Biochemist: This site poses a mixed chemical problem: a largely helical surface where acidic side chains lie among exposed aromatic and aliphatic ones. How does an antibody cover the greasy parts without burying charges unpaired? The target is a Fusobacterium cell surface protein, possibly a single domain of it.

Target sequence: MMLVFWKVLGAISLFNLLKPNQNDSNLNYEIEELKEKVNYLERDKKRSELKKEIKNLKYNISKIDREIDNWDCGVEAPYFQNLCEEVAQLELKLFKLEHKLEHLDSYY

Starting antibody Fv: VH: EVQLVESGGGLVQPGGSLRLSCAASGFFILGRIIHWVRQAPGKGLEWVAAIRPVFGEIYYADSVKGRFTISADTSKNTAYLQMNSLRAEDTAVYYCSRGRLFGPFDVWGQGTLVTVSS VL: DIQMTQSPSSLSASVGDRVTITCRASQDINNRLAWYQQKPGKAPKLLIYSATSLQSGVPSRFSGSRSGTDFTLTISSLQPEDFATYYCQQLYSISTTFGQGTKVEIK

This is the structural model for those sequences.
Amino acid sequence: MMLVFWKVLGAISLFNLLKPNQNDSNLNYEIEELKEKVNYLERDKKRSELKKEIKNLKYNISKIDREIDNWDCGVEAPYFQNLCEEVAQLELKLFKLEHKLEHLDSYY
Amino acid sequence: EVQLVESGGGLVQPGGSLRLSCAASGFFILGRIIHWVRQAPGKGLEWVAAIRPVFGEIYYADSVKGRFTISADTSKNTAYLQMNSLRAEDTAVYYCSRGRLFGPFDVWGQGTLVTVSS
Amino acid sequence: DIQMTQSPSSLSASVGDRVTITCRASQDINNRLAWYQQKPGKAPKLLIYSATSLQSGVPSRFSGSRSGTDFTLTISSLQPEDFATYYCQQLYSISTTFGQGTKVEIK
Repeated sequence: MMLVFWKVLGAISLFNLLKPNQNDSNLNYEIEELKEKVNYLERDKKRSELKKEIKNLKYNISKIDREIDNWDCGVEAPYFQNLCEEVAQLELKLFKLEHKLEHLDSYY
Repeated sequence: EVQLVESGGGLVQPGGSLRLSCAASGFFILGRIIHWVRQAPGKGLEWVAAIRPVFGEIYYADSVKGRFTISADTSKNTAYLQMNSLRAEDTAVYYCSRGRLFGPFDVWGQGTLVTVSS
Repeated sequence: DIQMTQSPSSLSASVGDRVTITCRASQDINNRLAWYQQKPGKAPKLLIYSATSLQSGVPSRFSGSRSGTDFTLTISSLQPEDFATYYCQQLYSISTTFGQGTKVEIK
């Protein structure tokens, strides 16, 4: 993302330097417009990555839930206790990720 | 079949005590959060208490804190609500329900009526 | 405490009508909102979770939407069996709270 930002700014800056009659207010407007586009793209990428992570986490939780729901040994077994603890920790992680995603969506 | 069944409701005088039970079948309460929710006659739903048995985490609404105690016996797959120092405003149908951390209540019992009156 | 303000308190509608019920949270609650249906003498039934997700077994005429702290339950074509009271619930805090309910009566 940052490399794309510099390439775009570099190309626009070079183009404006080669235009003999361009005034500084036009260049400043173009720079601010590009900064807004880059900021939008970075947020969109973060949002997409968070959505993928959340989807994977929901899948992992559902796998452990099926093992818990199909448990056929005693509930005192250490392995069963560990499954229930693991799903509880993953649920907290899911809550935190969904909160982070919401903060990104609030800028739209 | 996933089911919750409440019991132990009845008529009690103010200042009295009752113990409600919430028996689960078709799933293990150790892996879930069990809630109590009450509904006064003709009124809306009010959350009362929650227990997360795997960590022993317990939470209460301010209206019942110090008077009610939620507990669980994972070997019997049953949650309990001990209600002490009962008041007329505690009169309600008491439901137990199942959820995940910050998740919706997807299974509810049929409810048990608690009436607190002189 | 997070307050959930539900409107209207009651409404009457005909079979086939589009019905809209709203719920406003007193603060940001993310998408942590559920909708329930309750018929007289029965326990609540989960309809919508995470603000917009339809619970398994719930008819597709039910839908949920969100705009900021405003949440909406929509019944696209009201059926006779939809006569009930509807509640929203915030699930953002452990001290979960419900809206006061909306009674839907069928003409």

Structural biologist: Every structure and binding outcome here is a computed prediction, with nothing measured. H: and L: mark the binder's heavy and light chains, target residues have no prefix, and numbering runs sequentially along each chain. The parent is the best design so far.

Biochemist: Take H:F55->R + L:N30->S. H:F55 rests on E85 and A88, while L:N30 touches E102 and hydrogen-bonds to the E98 backbone. Do these swaps reduce affinity?

Structural biologist: No, predicted affinity seems steady, and the parent stays. H:R55 keeps both contacts and adds a salt bridge to E85, while L:S30 touches E102 but loses the hydrogen bond. Gain and loss may cancel.

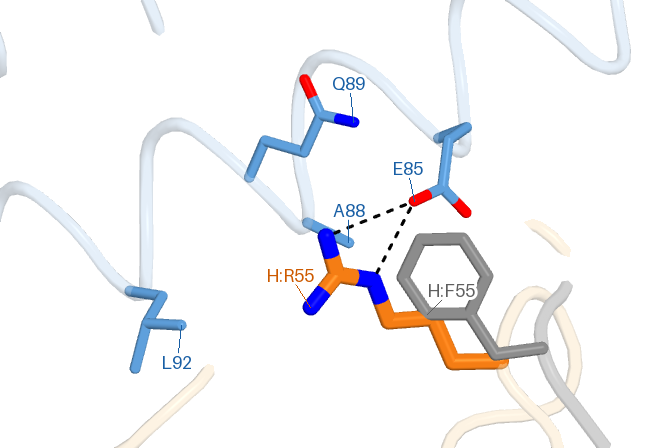
H:F55->R beside E85, A88, Q89 and L92, with the old side chain gray, the new one orange and target residues blue. Dashes in these pictures mark polar contacts in a single prediction; the text follows the consensus of the predictions, so the two can differ.

Biochemist: In H:L30->V + L:R32->T, the leucine lies against F80 and C84, and the arginine touches F95 and pairs with E98. Could this weaken the interaction?

Structural biologist: Yes, it is predicted to weaken it. No reliable pose emerges, so I can only infer that the shorter side chains reach their patches poorly.

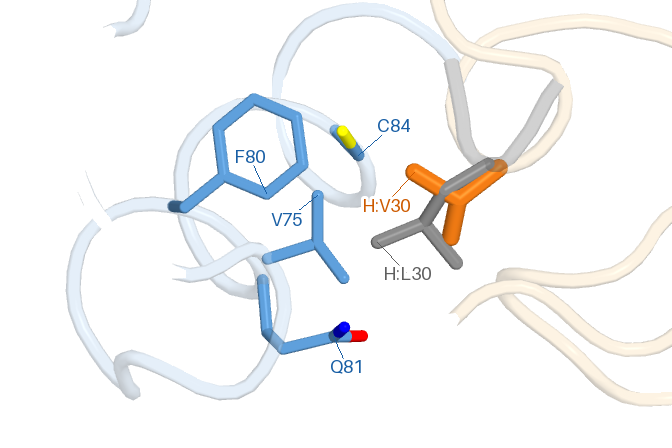
H:L30->V with V75, F80, Q81 and C84.

Biochemist: Rate H:R32->K + L:R32->F. The heavy-chain arginine pairs with D69, and the light-chain one meets F95 and E98.

Structural biologist: Harmful, most likely, by the prediction. H:K32 only grazes D65, and L:F32 lies against F95 and E98 with no charge to offer. Added packing elsewhere, on Q89 and H99, apparently fails to repay the lost salt bridges.

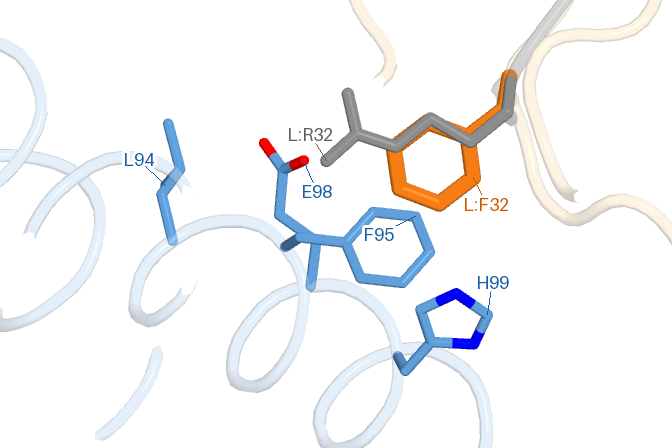
L:R32->F with L94, F95, E98 and H99.

Biochemist: L:N30->D + L:R32->Y replaces the asparagine at E98 and E102 and the arginine at F95 and E98. Does that hurt or help?

Structural biologist: It helps predicted binding, and this design becomes the parent. L:D30 hydrogen-bonds to H99 and H103, while L:Y32 covers F95 and hydrogen-bonds to E98. Together these seem to outweigh placing an acid near E102 and losing the H:R32 bridge to D69.

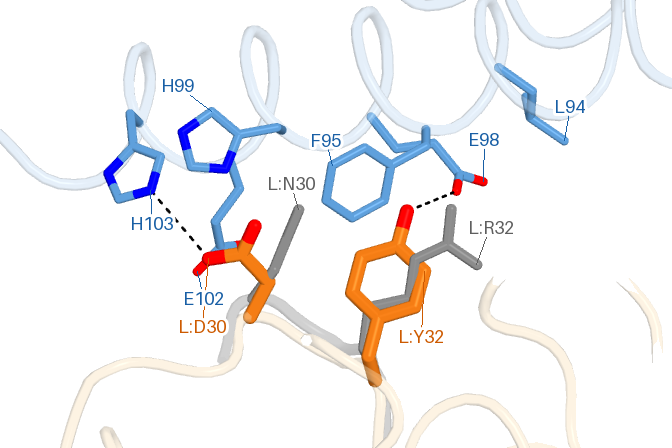
L:N30->D + L:R32->Y with F95, E98, H99, E102 and H103.

Biochemist: H:R100 forms salt bridges with D65 and E91, and L:Y32 holds F95 and E98. Is H:R100->Y + L:Y32->I a good idea or a bad one?

Structural biologist: A bad one; modelled binding drops sharply. The binder cannot be placed with confidence, but removing a positive charge from between two acids is a plausible cause.

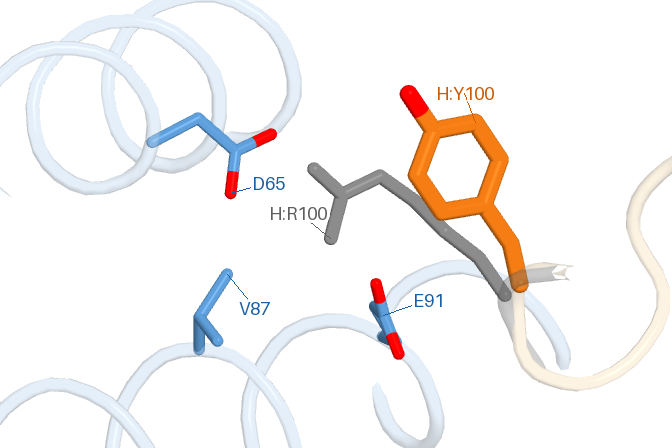
H:R100->Y laid onto the parent's pose, with D65, V87 and E91.

Biochemist: Briefly, what does H:F55->W + L:Y32->L do to binding? The phenylalanine sits on E85 and A88, the tyrosine on F95 and E98.

Structural biologist: It improves predicted binding, and both swaps carry forward. H:W55 keeps the packing, reaches Q89 and hydrogen-bonds to E85. L:L32 keeps F95 but gives up E98, and H:R52 loses a hydrogen bond to the A88 backbone. The indole's larger face and NH donor may compensate, though neither swap is tested alone.

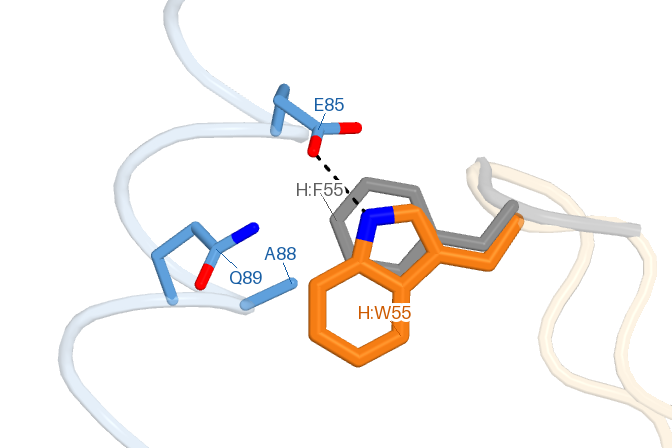
H:F55->W with E85, A88 and Q89.

Biochemist: H:W55->Y + L:D30->A changes that tryptophan on E85, A88 and Q89, and the aspartate bonded to H99 and H103. Does affinity fall?

Structural biologist: Yes, computed affinity falls steeply. H:Y55 bonds to the E85 backbone and loses Q89, while L:A30 touches only E102. H:R32 and H:R52 regain their earlier bonds, but the missing histidine bonds and smaller ring probably matter more.

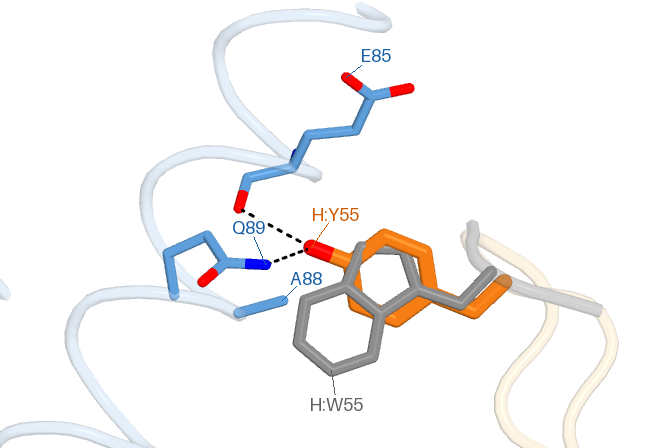
H:W55->Y with E85, A88 and Q89.

Biochemist: H:R52 touches A88 and pairs with E91, and H:R100 pairs with D65 and E91. Could H:R52->K + H:R100->T weaken the interaction?

Structural biologist: Yes, it is expected to weaken it greatly, and no dependable pose remains. Threonine has no charge and lysine lacks arginine's broad hydrogen-bonding group, so the acids may be left poorly paired.

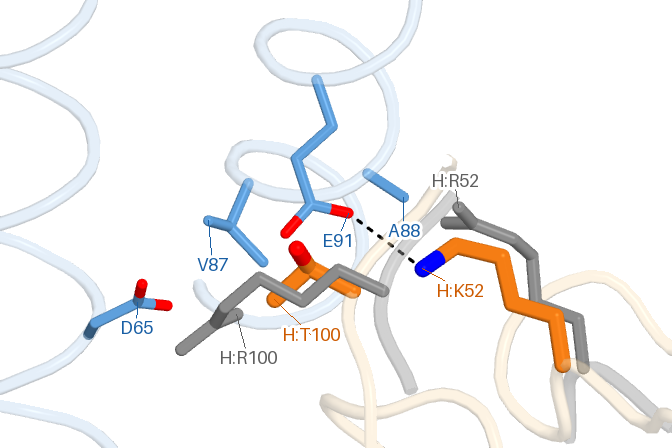
H:R52->K + H:R100->T with D65, V87, A88 and E91.

Biochemist: How would you rate H:F28->S + L:D30->W? The phenylalanine nestles among W71, V75 and F80, and the aspartate bonds to H99 and H103.

Structural biologist: Very harmful, the prediction suggests. The new contacts are uncertain. Serine would presumably leave the hydrophobic cluster uncovered, while tryptophan puts bulk where a small acceptor fits.

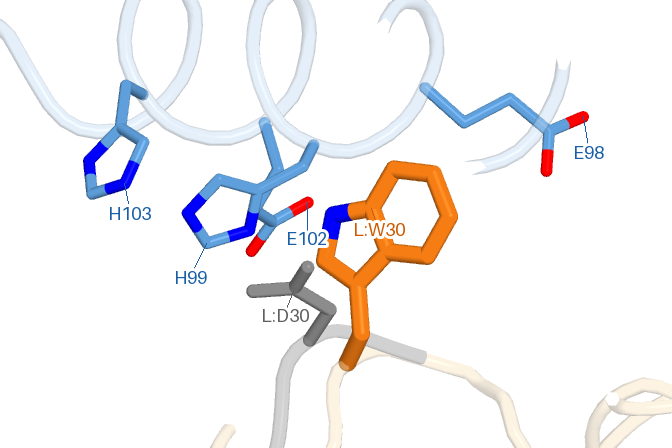
L:D30->W with E98, H99, E102 and H103.

Biochemist: In the parent, H:L30 touches F80, Q81 and C84, and H:F102 touches F95. Say whether H:L30->I + H:F102->L hurts or helps.

Structural biologist: It hurts modelled binding. H:I30 loses Q81, while H:L102 meets L94, F95 and E98. Some contacts appear elsewhere, including the H:R32 bridge to D69, but H:W55 lets go of E85 and L:D30 of H99. Small changes in shape may be unsettling distant hydrogen bonds.

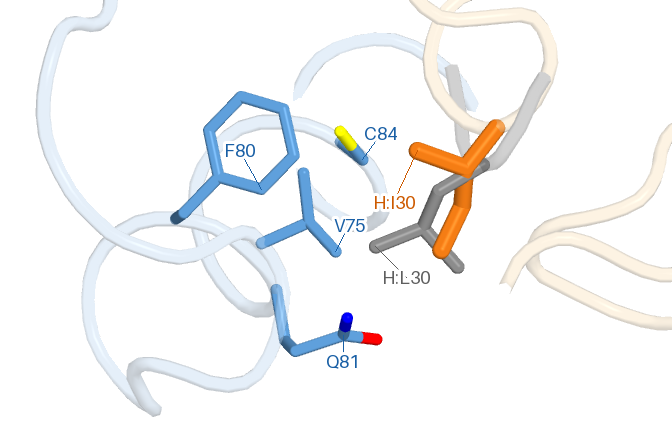
H:L30->I with V75, F80, Q81 and C84.

Biochemist: H:F28->Y + L:L32->M alters the ring on W71, V75 and F80 and the leucine on F95. Good idea or bad?

Structural biologist: Bad; predicted binding drops. Yet H:Y28 keeps its neighbors, adds I68 and bonds to the W71 backbone, and L:M32 still touches F95. The contacts don't explain this loss.

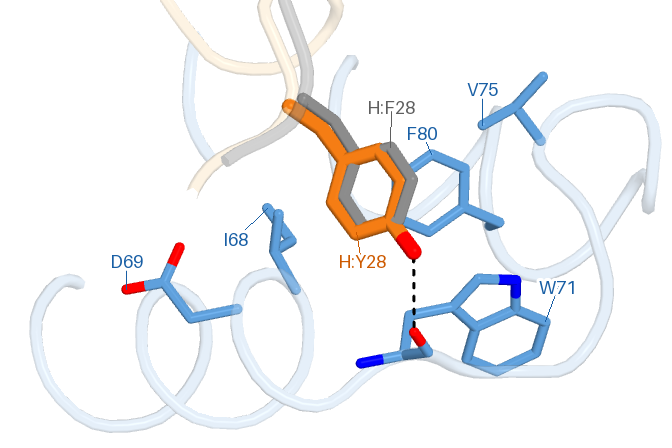
H:F28->Y with I68, D69, W71, V75 and F80.

Biochemist: H:V54 lies against C84 and E85, and L:D30 holds the two histidines. In brief, how does H:V54->D + L:D30->T affect binding?

Structural biologist: It severely impairs predicted binding, leaving no trustworthy pose. An aspartate beside E85 probably meets repulsion, and threonine may be a poor substitute for the carboxylate at H99 and H103.

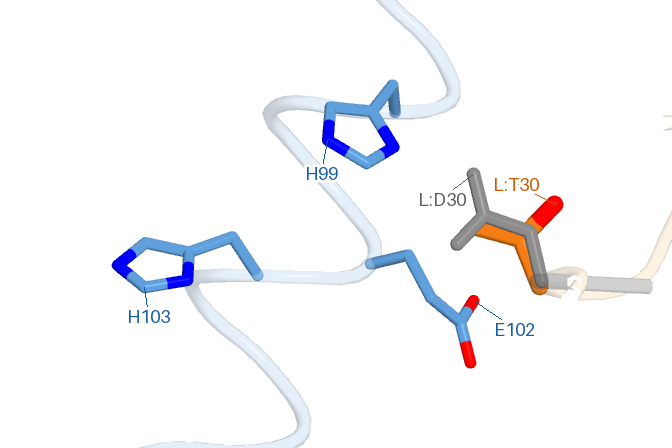
L:D30->T with H99, E102 and H103.

Biochemist: H:L30->H + H:R52->E replaces the leucine on F80, Q81 and C84 and the arginine on A88 and E91. Does it reduce affinity?

Structural biologist: Yes, computed affinity seems to decrease greatly. The geometry is unresolved, but glutamate would turn attraction to E91 into repulsion, and histidine may be too polar for the F80 patch.

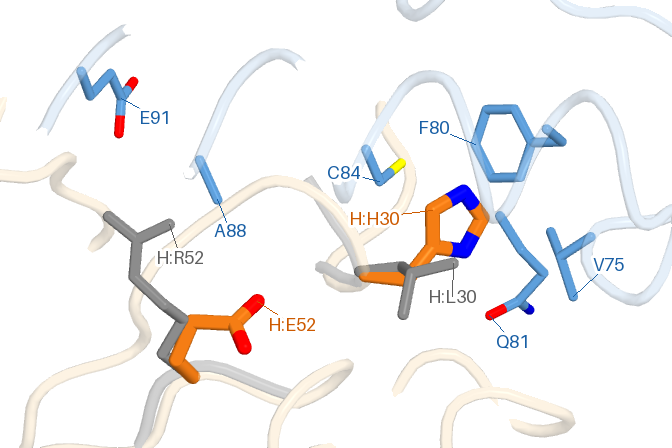
H:L30->H + H:R52->E laid onto the parent's pose, with F80, Q81, C84, A88 and E91.

Biochemist: H:W55 bonds to E85 and covers A88 and Q89. H:L101 touches E91 and L92, with a hydrogen bond from its backbone to E91. Could H:W55->F + H:L101->P weaken the interaction?

Structural biologist: Yes, a large weakening is predicted, with no settled pose to inspect. Phenylalanine lacks the indole NH, and proline lacks a backbone NH and may distort CDR-H3. Either could contribute.

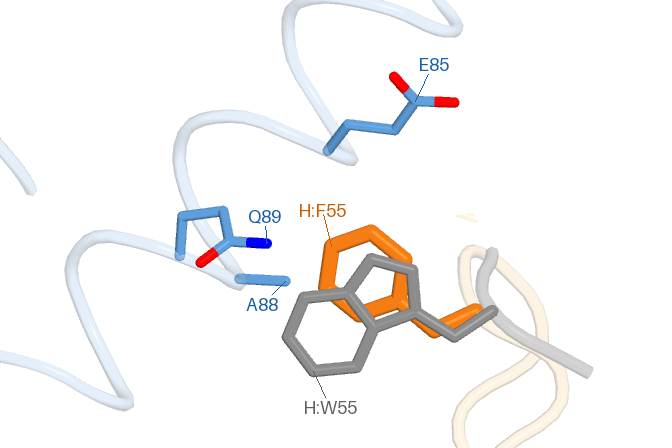
H:W55->F with E85, A88 and Q89.

Biochemist: Rate H:L30->F + H:F102->N. The leucine meets F80, Q81 and C84, and the phenylalanine meets F95.

Structural biologist: Most likely beneficial, as modelled, and this is the new parent. Both new residues keep those partners. Elsewhere H:W55 reaches L92 and framework H:T74 reaches V75, while H:L101 loses its backbone bond. A ring beside F80 and a smaller residue at F95 may let the heavy chain settle more snugly, but the credit can't be divided.

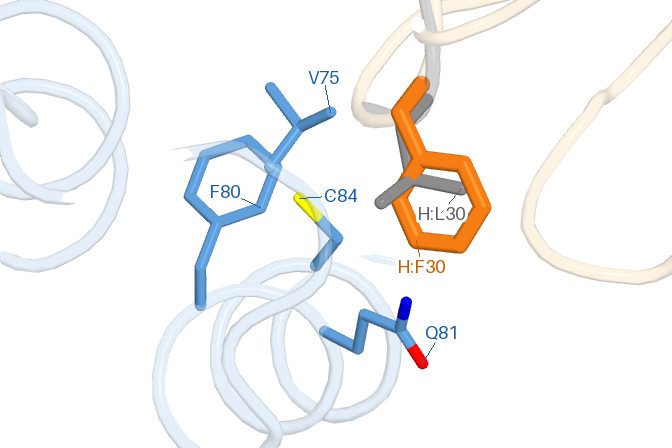
H:L30->F with V75, F80, Q81 and C84.

Biochemist: Does H:R100->Y + L:L32->Y hurt or help? The arginine bridges D65 and E91, and the leucine rests on F95.

Structural biologist: It hurts predicted binding badly, and no clear pose results. L:Y32 is tolerated in an earlier parent, so suspicion falls on losing the arginine's salt bridges.

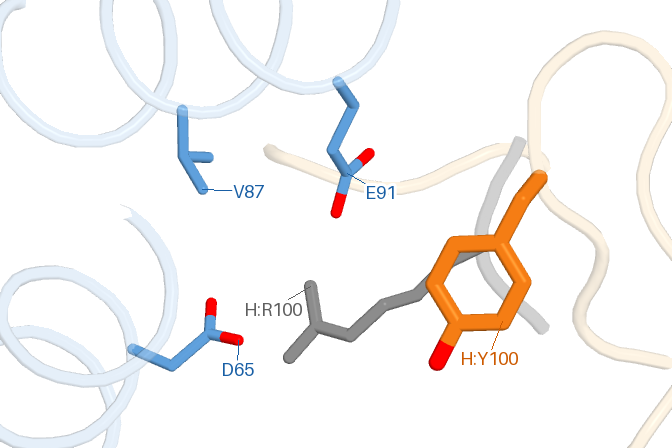
H:R100->Y with D65, V87 and E91.

Biochemist: And H:F28->Y + H:R100->Y, changing the ring on W71, V75 and F80 along with the partner of D65 and E91: good idea or bad?

Structural biologist: Bad; expected binding drops a long way. The pose shifts, with H:Y28 keeping its cluster and bonding to the G74 backbone, while H:Y100 merely brushes D65, D69 and E91. H:R32 picks up D65, but H:F30 loses F80 and L:D30 loses H99. H:R100 may help hold the whole binder in register.

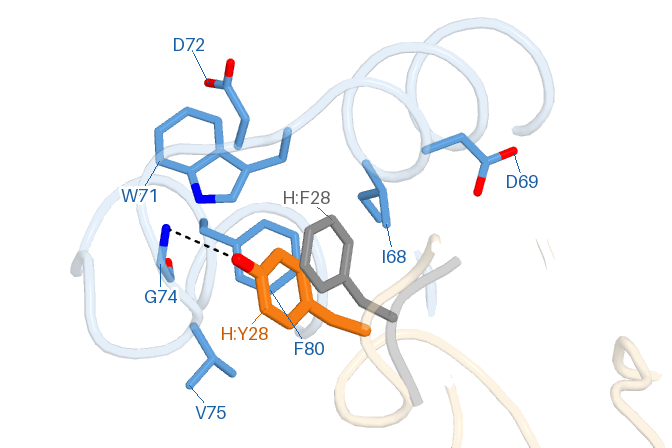
H:F28->Y with W71, G74, V75 and F80.

Biochemist: H:F27 only skims D69, and H:G31 hardly reaches C84. Briefly, H:F27->T + H:G31->P and binding?

Structural biologist: No appreciable effect is predicted, so the parent stays. H:T27 has no consistent contact, H:P31 rests on I68 and C84, and H:R32 pairs with D65. These positions seem tolerant, and added contacts need not bring a gain.

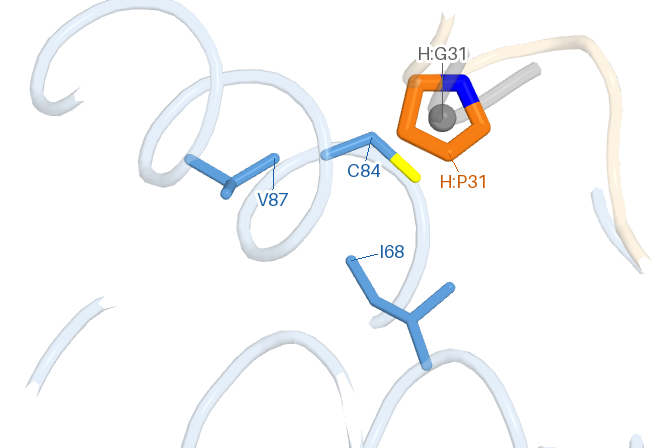
H:G31->P with I68, C84 and V87.

Biochemist: Which design is best overall?

Structural biologist: The one carrying H:L30->F + H:F55->W + H:F102->N + L:N30->D + L:R32->L. Its predicted binding is far better than the starting design's, with moderate confidence in the modelled interface.

Its sequence: VH: EVQLVESGGGLVQPGGSLRLSCAASGFFIFGRIIHWVRQAPGKGLEWVAAIRPVWGEIYYADSVKGRFTISADTSKNTAYLQMNSLRAEDTAVYYCSRGRLNGPFDVWGQGTLVTVSS VL: DIQMTQSPSSLSASVGDRVTITCRASQDIDNLLAWYQQKPGKAPKLLIYSATSLQSGVPSRFSGSRSGTDFTLTISSLQPEDFATYYCQQLYSISTTFGQGTKVEIK

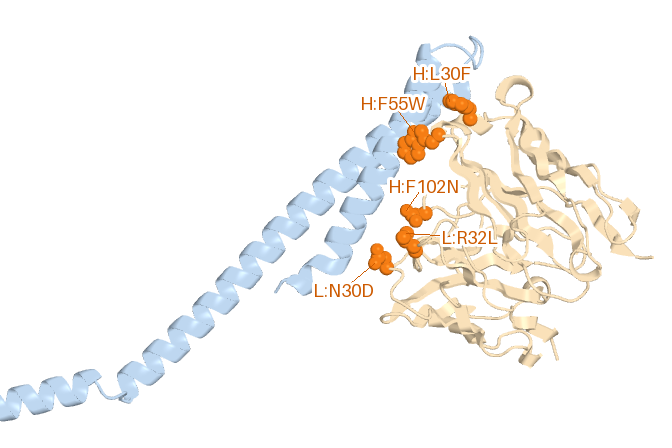
The final complex, with the target pale blue, the binder pale orange and side chains that differ from the start as orange spheres.

Biochemist: So what does this target want from a binder?

Structural biologist: The swaps all come in pairs, so single-position preferences are inferences. The predictions favor phenylalanines at H:28 and H:30 over the patch formed by W71, V75, F80 and C84. Further along, they favor valine at H:54, leucine at H:101, and tryptophan at H:55, which can both cover the helix and donate a hydrogen bond to E85. Around F95, leucine at L:32 and asparagine at H:102 appear sufficient.

For the polar surface, they favor arginines at H:52 and H:100 against E91, the latter also reaching D65, and aspartate at L:30 for H99 and H103, even with E102 nearby, which L:R66 pairs with. They disfavor designs that replace those arginines or that aspartate, put acids beside E85 or E91, shrink H:28, place a beta-branched residue or histidine at H:30, or introduce proline at H:101.